# Nanobody design against an RNase regulator domain

The target is a regulator of ribonuclease activity B domain-containing protein from an unclassified Asticcacaulis.

Target sequence: MMKTIAVTAVLALACGLPAYAQDKAAPSASEALFADMKAHAPWDTSGDLLWTFYFVGPDKADLQAVASLLAAKGYTVVDIRLQDNADKAAPALLQLQVEKVEHLTPAKLDAREQELYTLAEGHGEVLYDGMDVGPAQ

Starting nanobody, numbered sequentially along the chain: QVQLVESGGGLVQPGGSLRLSCAASGFTFSSYSMYWVRQAPGKGPEWLSHMTPNPGSAKYTDSVKGRFTISRDNAKNTLYLQMNSLKPDDTAVYYCVAAVGRRRPKFYWGQGTQVTVSS

Predicted structure:
Amino acid sequence: MMKTIAVTAVLALACGLPAYAQDKAAPSASEALFADMKAHAPWDTSGDLLWTFYFVGPDKADLQAVASLLAAKGYTVVDIRLQDNADKAAPALLQLQVEKVEHLTPAKLDAREQELYTLAEGHGEVLYDGMDVGPAQ
Amino acid sequence: QVQLVESGGGLVQPGGSLRLSCAASGFTFSSYSMYWVRQAPGKGPEWLSHMTPNPGSAKYTDSVKGRFTISRDNAKNTLYLQMNSLKPDDTAVYYCVAAVGRRRPKFYWGQGTQVTVSS
């Protein structure tokens, strides 16, 4: 007889306790990215993707140094170019674009971004300026 | 509000050409990646082409390489898809998609434009 189901539901206190603790916090920004990408991206998001990372700075030599270190770690260096800032209120900077095909999880993306932030801090006025994601092909 | 409006679809014979346009507003167009996607009747979406803010960064799925060309005009906030050598299998609704947000992009879709390739 299935009467224990009703008792268990009432006693949600005894089983399913993780449900009580589950959601007092919003998803992390990386978890939100993966959820939006799964819902709205026009490709299969479950495997390897093309991850693009941006760095900005006023000094090309500093960006070239960052690019060389990332190339040695298997990133493809796409370009260093003058950043387009049609908004005249912002000063123009140079932008480094790198990319890598890999499978990341939200936790791995967070760790990757921390590494990139730390790398930028080691190179003058270089700032890690964000990421993009697309299909692996 | 991000808005993407596709145009240029229509009926064309096999072997013909069309140019699709996507007018973008509500974000800094030149800063973000753009995509062309199509959905044929009874099928799921198929990614076709991708362009990052770098003008030389066009990528294509195998089924359209050599026939389709993505381009962008940042001064006009417009994305283009030149489609040549069209085949009946290219019949679909074509969508423009933008990945907007530097640190955590979100994906926005236009309403689509119908392309029909038949005799």

All structures and effects on binding here are a prediction model's estimates, and none has been measured.

## CDR2 and the patch around target W43

Problem: In round 1, does the nanobody mutation G56D affect binding?

Solution: It doesn't appear to: predicted binding is about the same. Neither glycine nor aspartate at this CDR2 position holds a steady contact with the target. Binder N74 gains a hydrogen bond to target D84, without evident benefit. The starting design remains the baseline, our best so far.

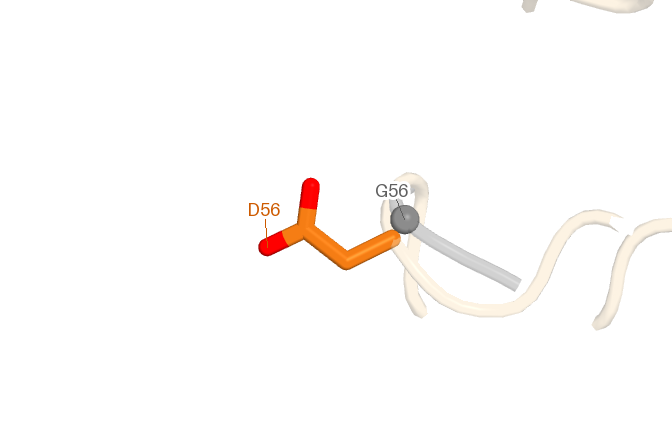
G56D, with no target residue near enough to draw; close-ups show old side chains in gray, new ones in orange and target residues in blue. Throughout, dashed lines are the polar contacts of just the one model drawn; the discussion ignores those that don't recur across predictions.

Problem: Does F107S sacrifice binding strength?

Solution: Yes, a great deal, by prediction. In CDR3, F107 rests against target M37, H40, A41, W43 and V133, while its backbone hydrogen-bonds to target D36. With serine, the model cannot place the nanobody reliably. A small polar side chain presumably leaves this largely hydrophobic patch uncovered. We keep the baseline.

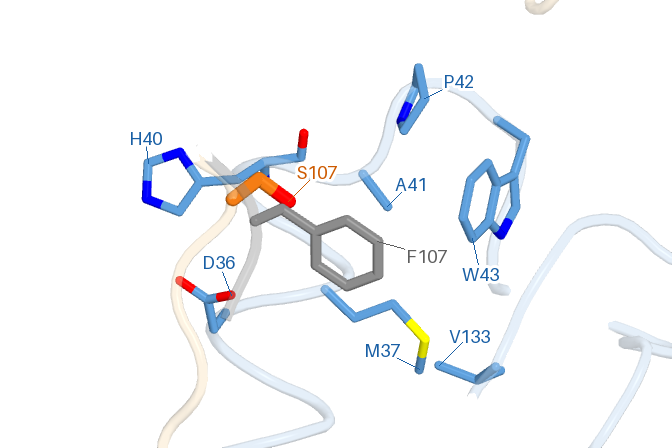
F107S overlaid on the baseline pose, with target D36, M37, H40, W43 and V133.

Problem: How does T52G/G56P change affinity for the target?

Solution: It probably raises it. In CDR2, G52 gives up threonine's hydrogen bond to target Q97, and P56 only grazes target D84. Elsewhere, binder V97 and F107 gain contact with target P42, while binder K59 loses contact with target L50. Flexible glycine and rigid proline may together reshape the loop favorably, but neither can be credited alone. This becomes the baseline.

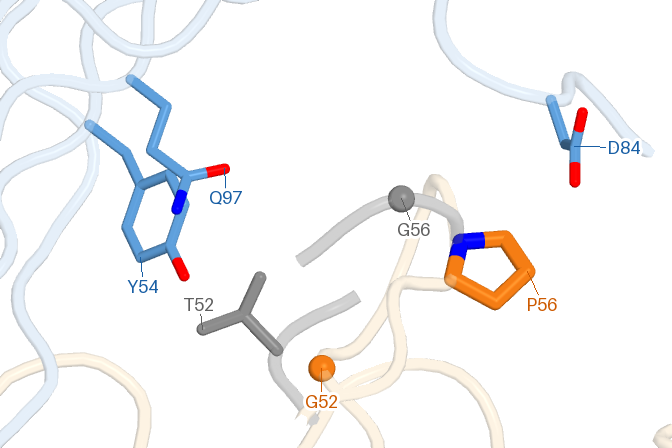
T52G/G56P with target Y54, D84 and Q97.

Problem: If we introduce R103K/F107N, should we expect a better binder?

Solution: No, expect a steep decline. In CDR3, R103 lies against target Y117 and hydrogen-bonds to it and to the backbone of target Y128. The variant has no dependable pose. Given F107S, putting polar asparagine on the hydrophobic patch is a plausible cause, though the lysine could contribute. Both mutations are dropped.

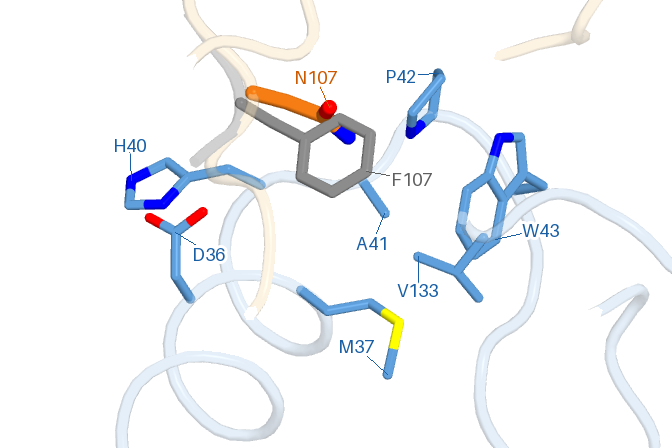
F107N overlaid on the baseline pose, with target M37, H40, P42, W43 and V133.

## Around target D132

Problem: In round 5, does S33G make a difference to binding?

Solution: It seems to: predicted binding weakens. The CDR1 serine hydrogen-bonds to target D132, whereas glycine makes no steady contact. The likely cost is taking a partner from that carboxylate with nothing gained in return. The baseline stands.

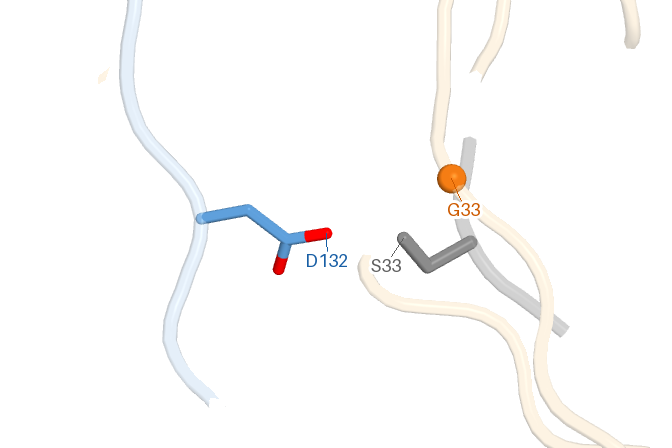
S33G beside target D132.

Problem: Does H50S/R102W cost binding strength?

Solution: Yes, the predicted loss is large. H50 in CDR2 only brushes target D132, but R102 in CDR3 forms a salt bridge with target D129 and pairs backbone to backbone with target M131. No convincing pose remains. Tryptophan cannot replace arginine's charge, which may matter on this acidic strand, although the two mutations are not separated. Neither is kept.

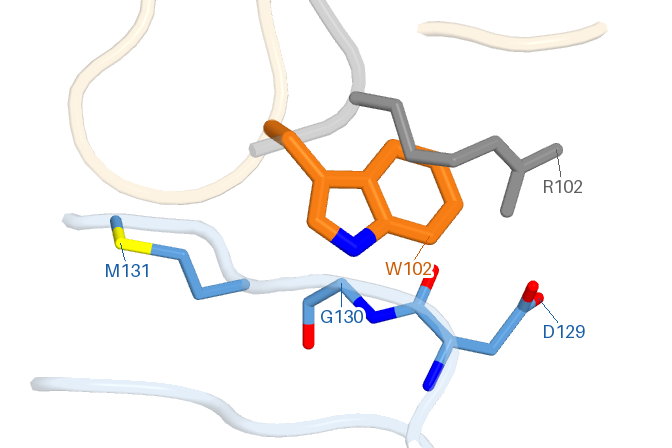
R102W overlaid on the baseline pose, with target D129, G130 and M131.

Problem: What does S33N/K106S do to affinity?

Solution: It probably lowers it. N33 preserves the CDR1 hydrogen bond to target D132. In CDR3, K106 lies against target D36, which the shorter serine hardly reaches. Removing a positive charge beside an aspartate could explain the decline, but contacts also shift elsewhere: binder R103 trades a bond to the backbone of target Y128 for one to target M131. We stay with the baseline.

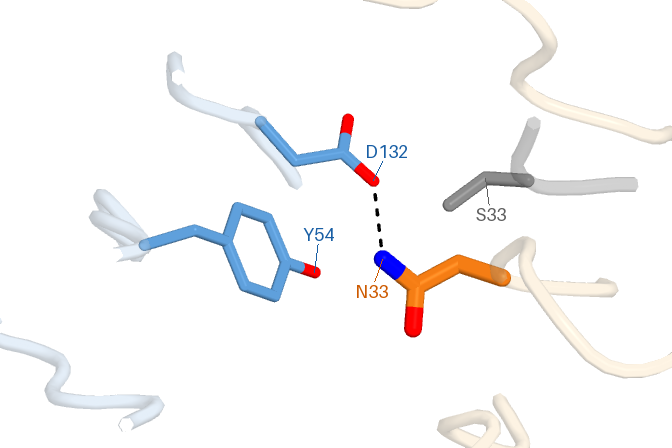
S33N with target Y54 and D132.

Problem: Should we expect Y35F/P55D/F107D to improve the binder?

Solution: No, expect a severe decline. The variant cannot be docked with confidence. In CDR1, Y35F removes the hydroxyl that bonds to the backbone of target V133. In CDR2, P55D replaces a proline resting on target R81. F107D puts a negative charge on the hydrophobic patch, near target D36. That last change fits the earlier losses at 107, but all three may contribute, and all are discarded.

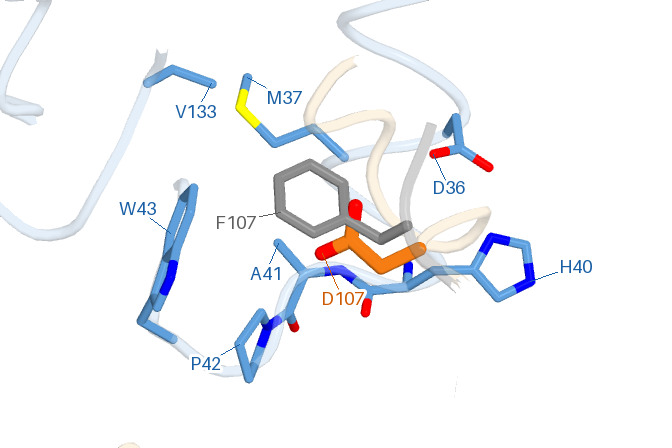
F107D overlaid on the baseline pose, with target D36, M37, H40, W43 and V133.

## CDR3 near target L33 and M131

Problem: In round 9, does R104H affect how the nanobody binds?

Solution: It seems to: predicted binding improves. This CDR3 arginine touches target A29, S30 and L33 and forms salt bridges with target D110 and E113. Histidine gives up the salt bridges but still touches the first three, adds contact with target M131, and hydrogen-bonds to target E113 and the backbone of target A29. A compact polar ring may fit beside this helix better than a long charged chain. R104H joins the baseline.

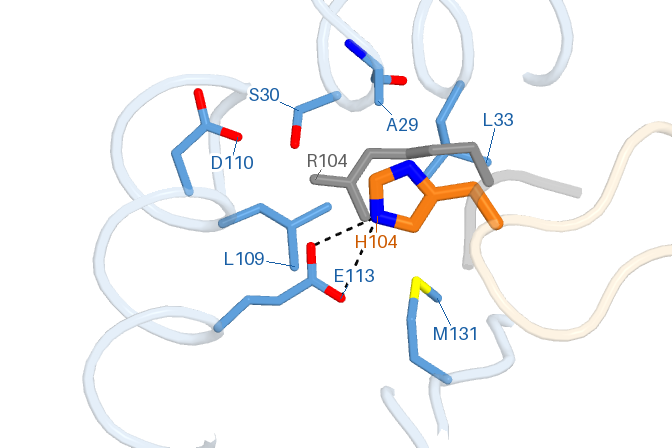
R104H with target A29, S30, L33, D110, E113 and M131.

Problem: Is binding strength sacrificed by G101R?

Solution: Yes, heavily, in the prediction. G101 in CDR3 has no steady target contact, yet arginine leaves the model without a trustworthy pose. Lost contacts cannot explain this. The loop may need glycine's backbone freedom, or may lack room for a large side chain. Glycine stays.

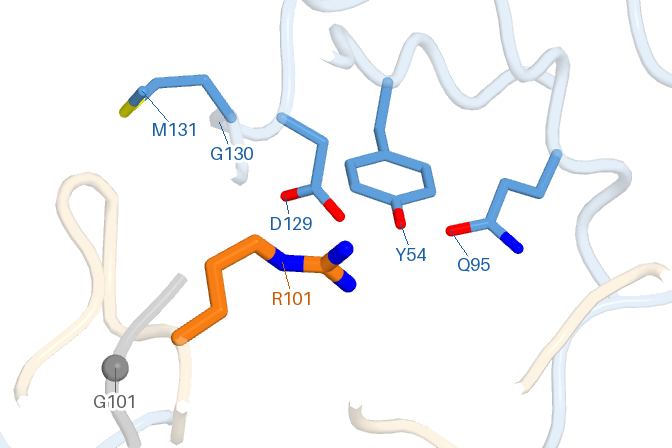
G101R with target Y54, Q95, D129, G130 and M131.

Problem: How does A99L change affinity?

Solution: It probably lowers it sharply. At the base of CDR3, alanine just grazes target D132, and leucine makes only glancing contact with target L33, D132 and V133. Meanwhile, binder H104 loses its hydrogen bond to target A29 and its packing on target S30 and L33. In this setting, the added bulk seems to disturb the loop without finding a snug fit. The baseline is unchanged.

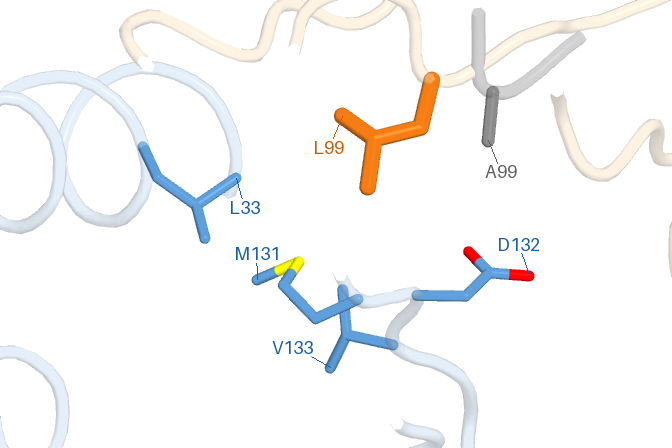
A99L with target L33, M131, D132 and V133.

Problem: If we introduce S31R/S33G/A99L, should we expect improvement?

Solution: Yes, a large improvement is expected. The pose shifts, and L99 now sits against target M131. In CDR1, R31 lightly touches target Q83 and D129, where serine had no steady contact. G33 loses serine's hydrogen bond to target D132, but binder Y35 and H50 each gain one. Binder P45 also meets target P42, while binder H104 loosens its hold on the helix.

S33G and A99L each lowered predicted binding alone, so context matters. Perhaps glycine makes room for a pose that suits leucine and gives target D132 new partners. S31R is never tested alone, so its share is unknown. All three enter the baseline.

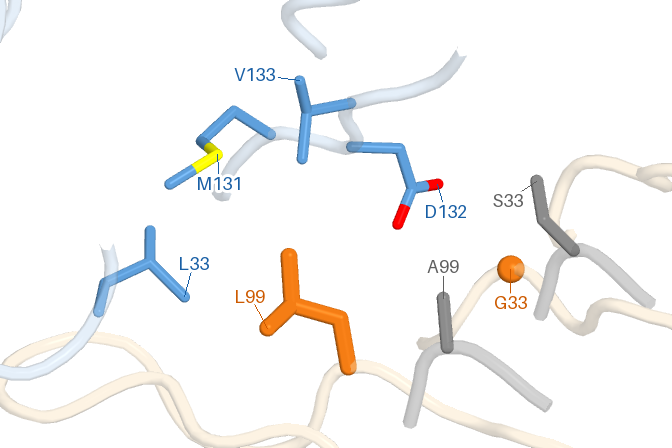
A99L and S33G with target L33, M131, D132 and V133.

## The loops across the target's strands

Problem: In round 13, does Y35H/P53L/L99Y alter binding?

Solution: It seems to: predicted binding weakens greatly, and the pose becomes uncertain. Binder Y35 lies against target W43 and hydrogen-bonds to target D132 and the backbone of V133, a span that the shorter histidine may not cover. The other mutations enlarge binder P53 and L99, which rest on target Y54 and M131 respectively. Any of the three could be responsible, and none is kept.

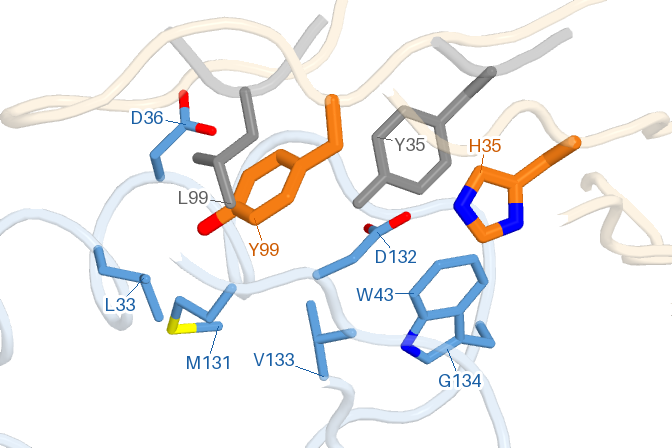
L99Y and Y35H with target L33, W43, M131, D132 and V133.

Problem: Does P56D/L99Y/H104D give up binding strength?

Solution: Yes, strength is predicted to fall. Binder Y99 keeps contact with target M131 and adds target L33, but neither new aspartate holds a steady contact. P56 had grazed target R81, and H104 had rested on target A29. Binder Y35 also loses its bond to target D132, and binder S57 its bond to target Q97. Extra negative charge may suit this acidic target poorly, though G56D was tolerated earlier. The baseline holds.

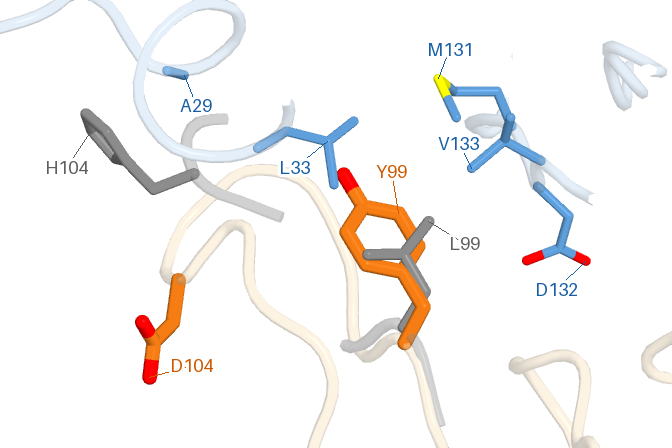
L99Y and H104D with target A29, L33, M131, D132 and V133.

Problem: How is affinity affected by G52I/K59I/R102S?

Solution: It probably drops a long way, with no reliable pose left. In CDR2, isoleucine adds bulk where G52 skims target Y54. The other mutations remove two salt bridges, binder K59 to target E99 and binder R102 to target D129. Losing both positive charges is a plausible cause, though crowding at 52 could also matter. We keep the baseline.

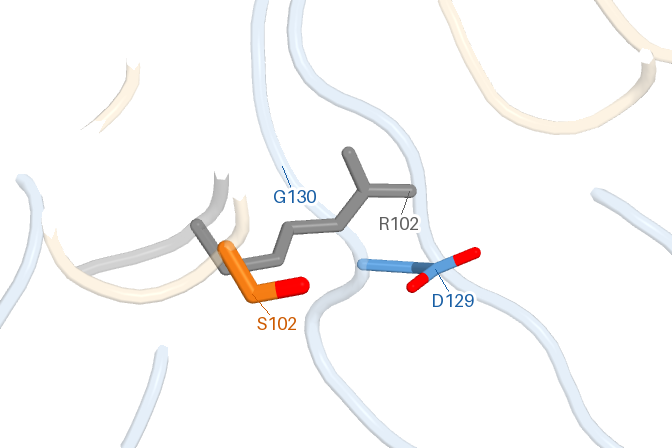
R102S overlaid on the baseline pose, with target D129 and G130.

Problem: Would G33F/P53G/H104F be expected to improve the binder?

Solution: No, expect a large decline. Binder F33 brushes target T52, Y54, Q97 and D132 without packing firmly, and binder G53 loses proline's contact with target Y54. F104 touches target A29 as histidine did. The pose shifts, separating binder Y35 from target D132 and binder P45 and W47 from target P42. A bulky ring at 33 may push the surfaces out of register, but that is not isolated. These mutations are set aside.

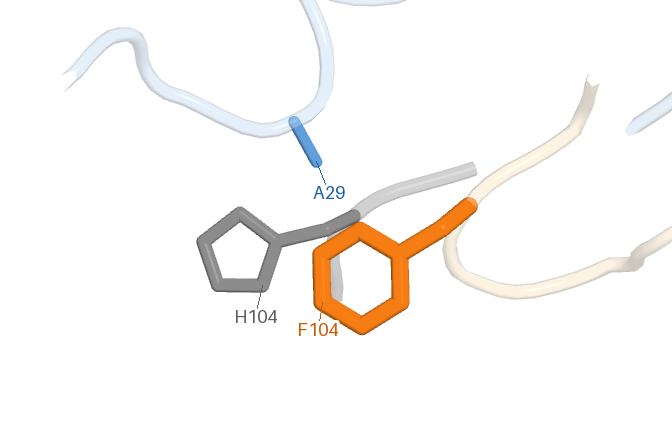
H104F beside target A29.

Problem: Does P53H/N54S influence binding?

Solution: It seems to: predicted binding becomes much weaker. In CDR2, H53 still rests on target Y54. Binder N54, however, touches target Q83 and hydrogen-bonds to target R81, D84 and Q95, whereas serine only grazes Q95. Binder S57 and N74 also lose hydrogen bonds, to target Q97 and the D84 backbone. The asparagine probably anchors this network, though replacing proline may also distort the loop. Neither mutation is kept.

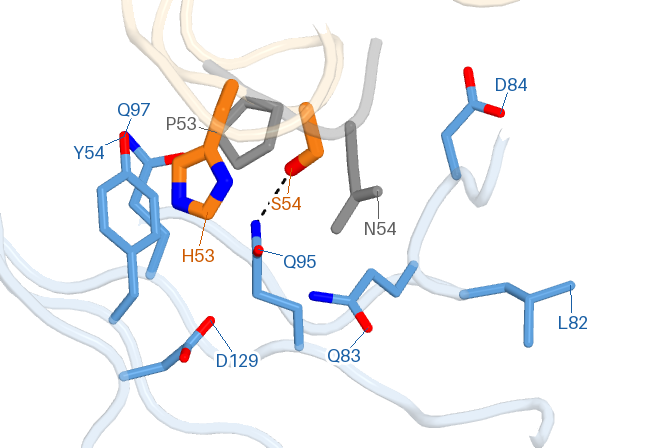
N54S and P53H with target Y54, Q83, D84, Q95 and Q97.

## What this target wants

The best design comes from round 12 and carries S31R/S33G/T52G/G56P/A99L/R104H. It has a confidently modelled interface and is predicted to bind far better than the start.

Final sequence: QVQLVESGGGLVQPGGSLRLSCAASGFTFSRYGMYWVRQAPGKGPEWLSHMGPNPPSAKYTDSVKGRFTISRDNAKNTLYLQMNSLKPDDTAVYYCVALVGRRHPKFYWGQGTQVTVSS

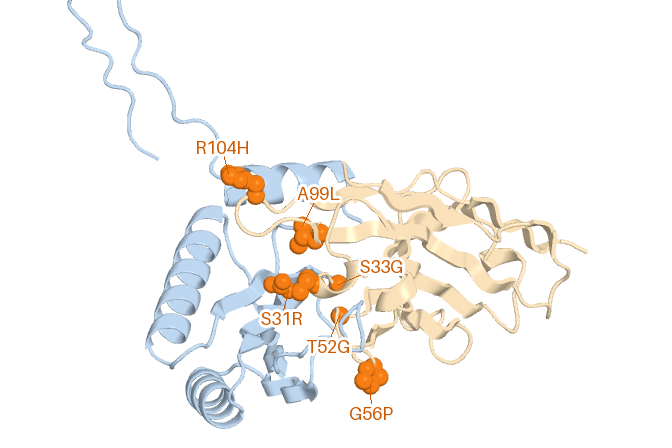
The final complex, with the target in pale blue, the nanobody in pale orange and side chains that differ from the start as orange spheres.

The predictions favor a large hydrophobic side chain at binder 107, where phenylalanine covers target L33, M37, W43 and V133. Framework residues V37, P45, W47 and W109 extend that cover over target H40, P42 and W43.

On the target's strands, they favor polar partners with enough reach: binder Y35 and H50 for target D132, positive K59 and R102 for target E99 and D129, and N54 for the region around target R81, D84 and Q95. Much of this support comes from combined mutations, so individual contributions are less certain.

For shape, they favor glycine at binder 101, G52 together with P56, and histidine over arginine at 104. Leucine at 99, against target M131, is favored only in the company of R31 and G33.

The predictions argue against polar or charged replacements at binder 107, against removing the positive charges at 59 and 102, and against shortening Y35 or N54. They also discourage bulk at 101 and, more tentatively, at 33 and 52.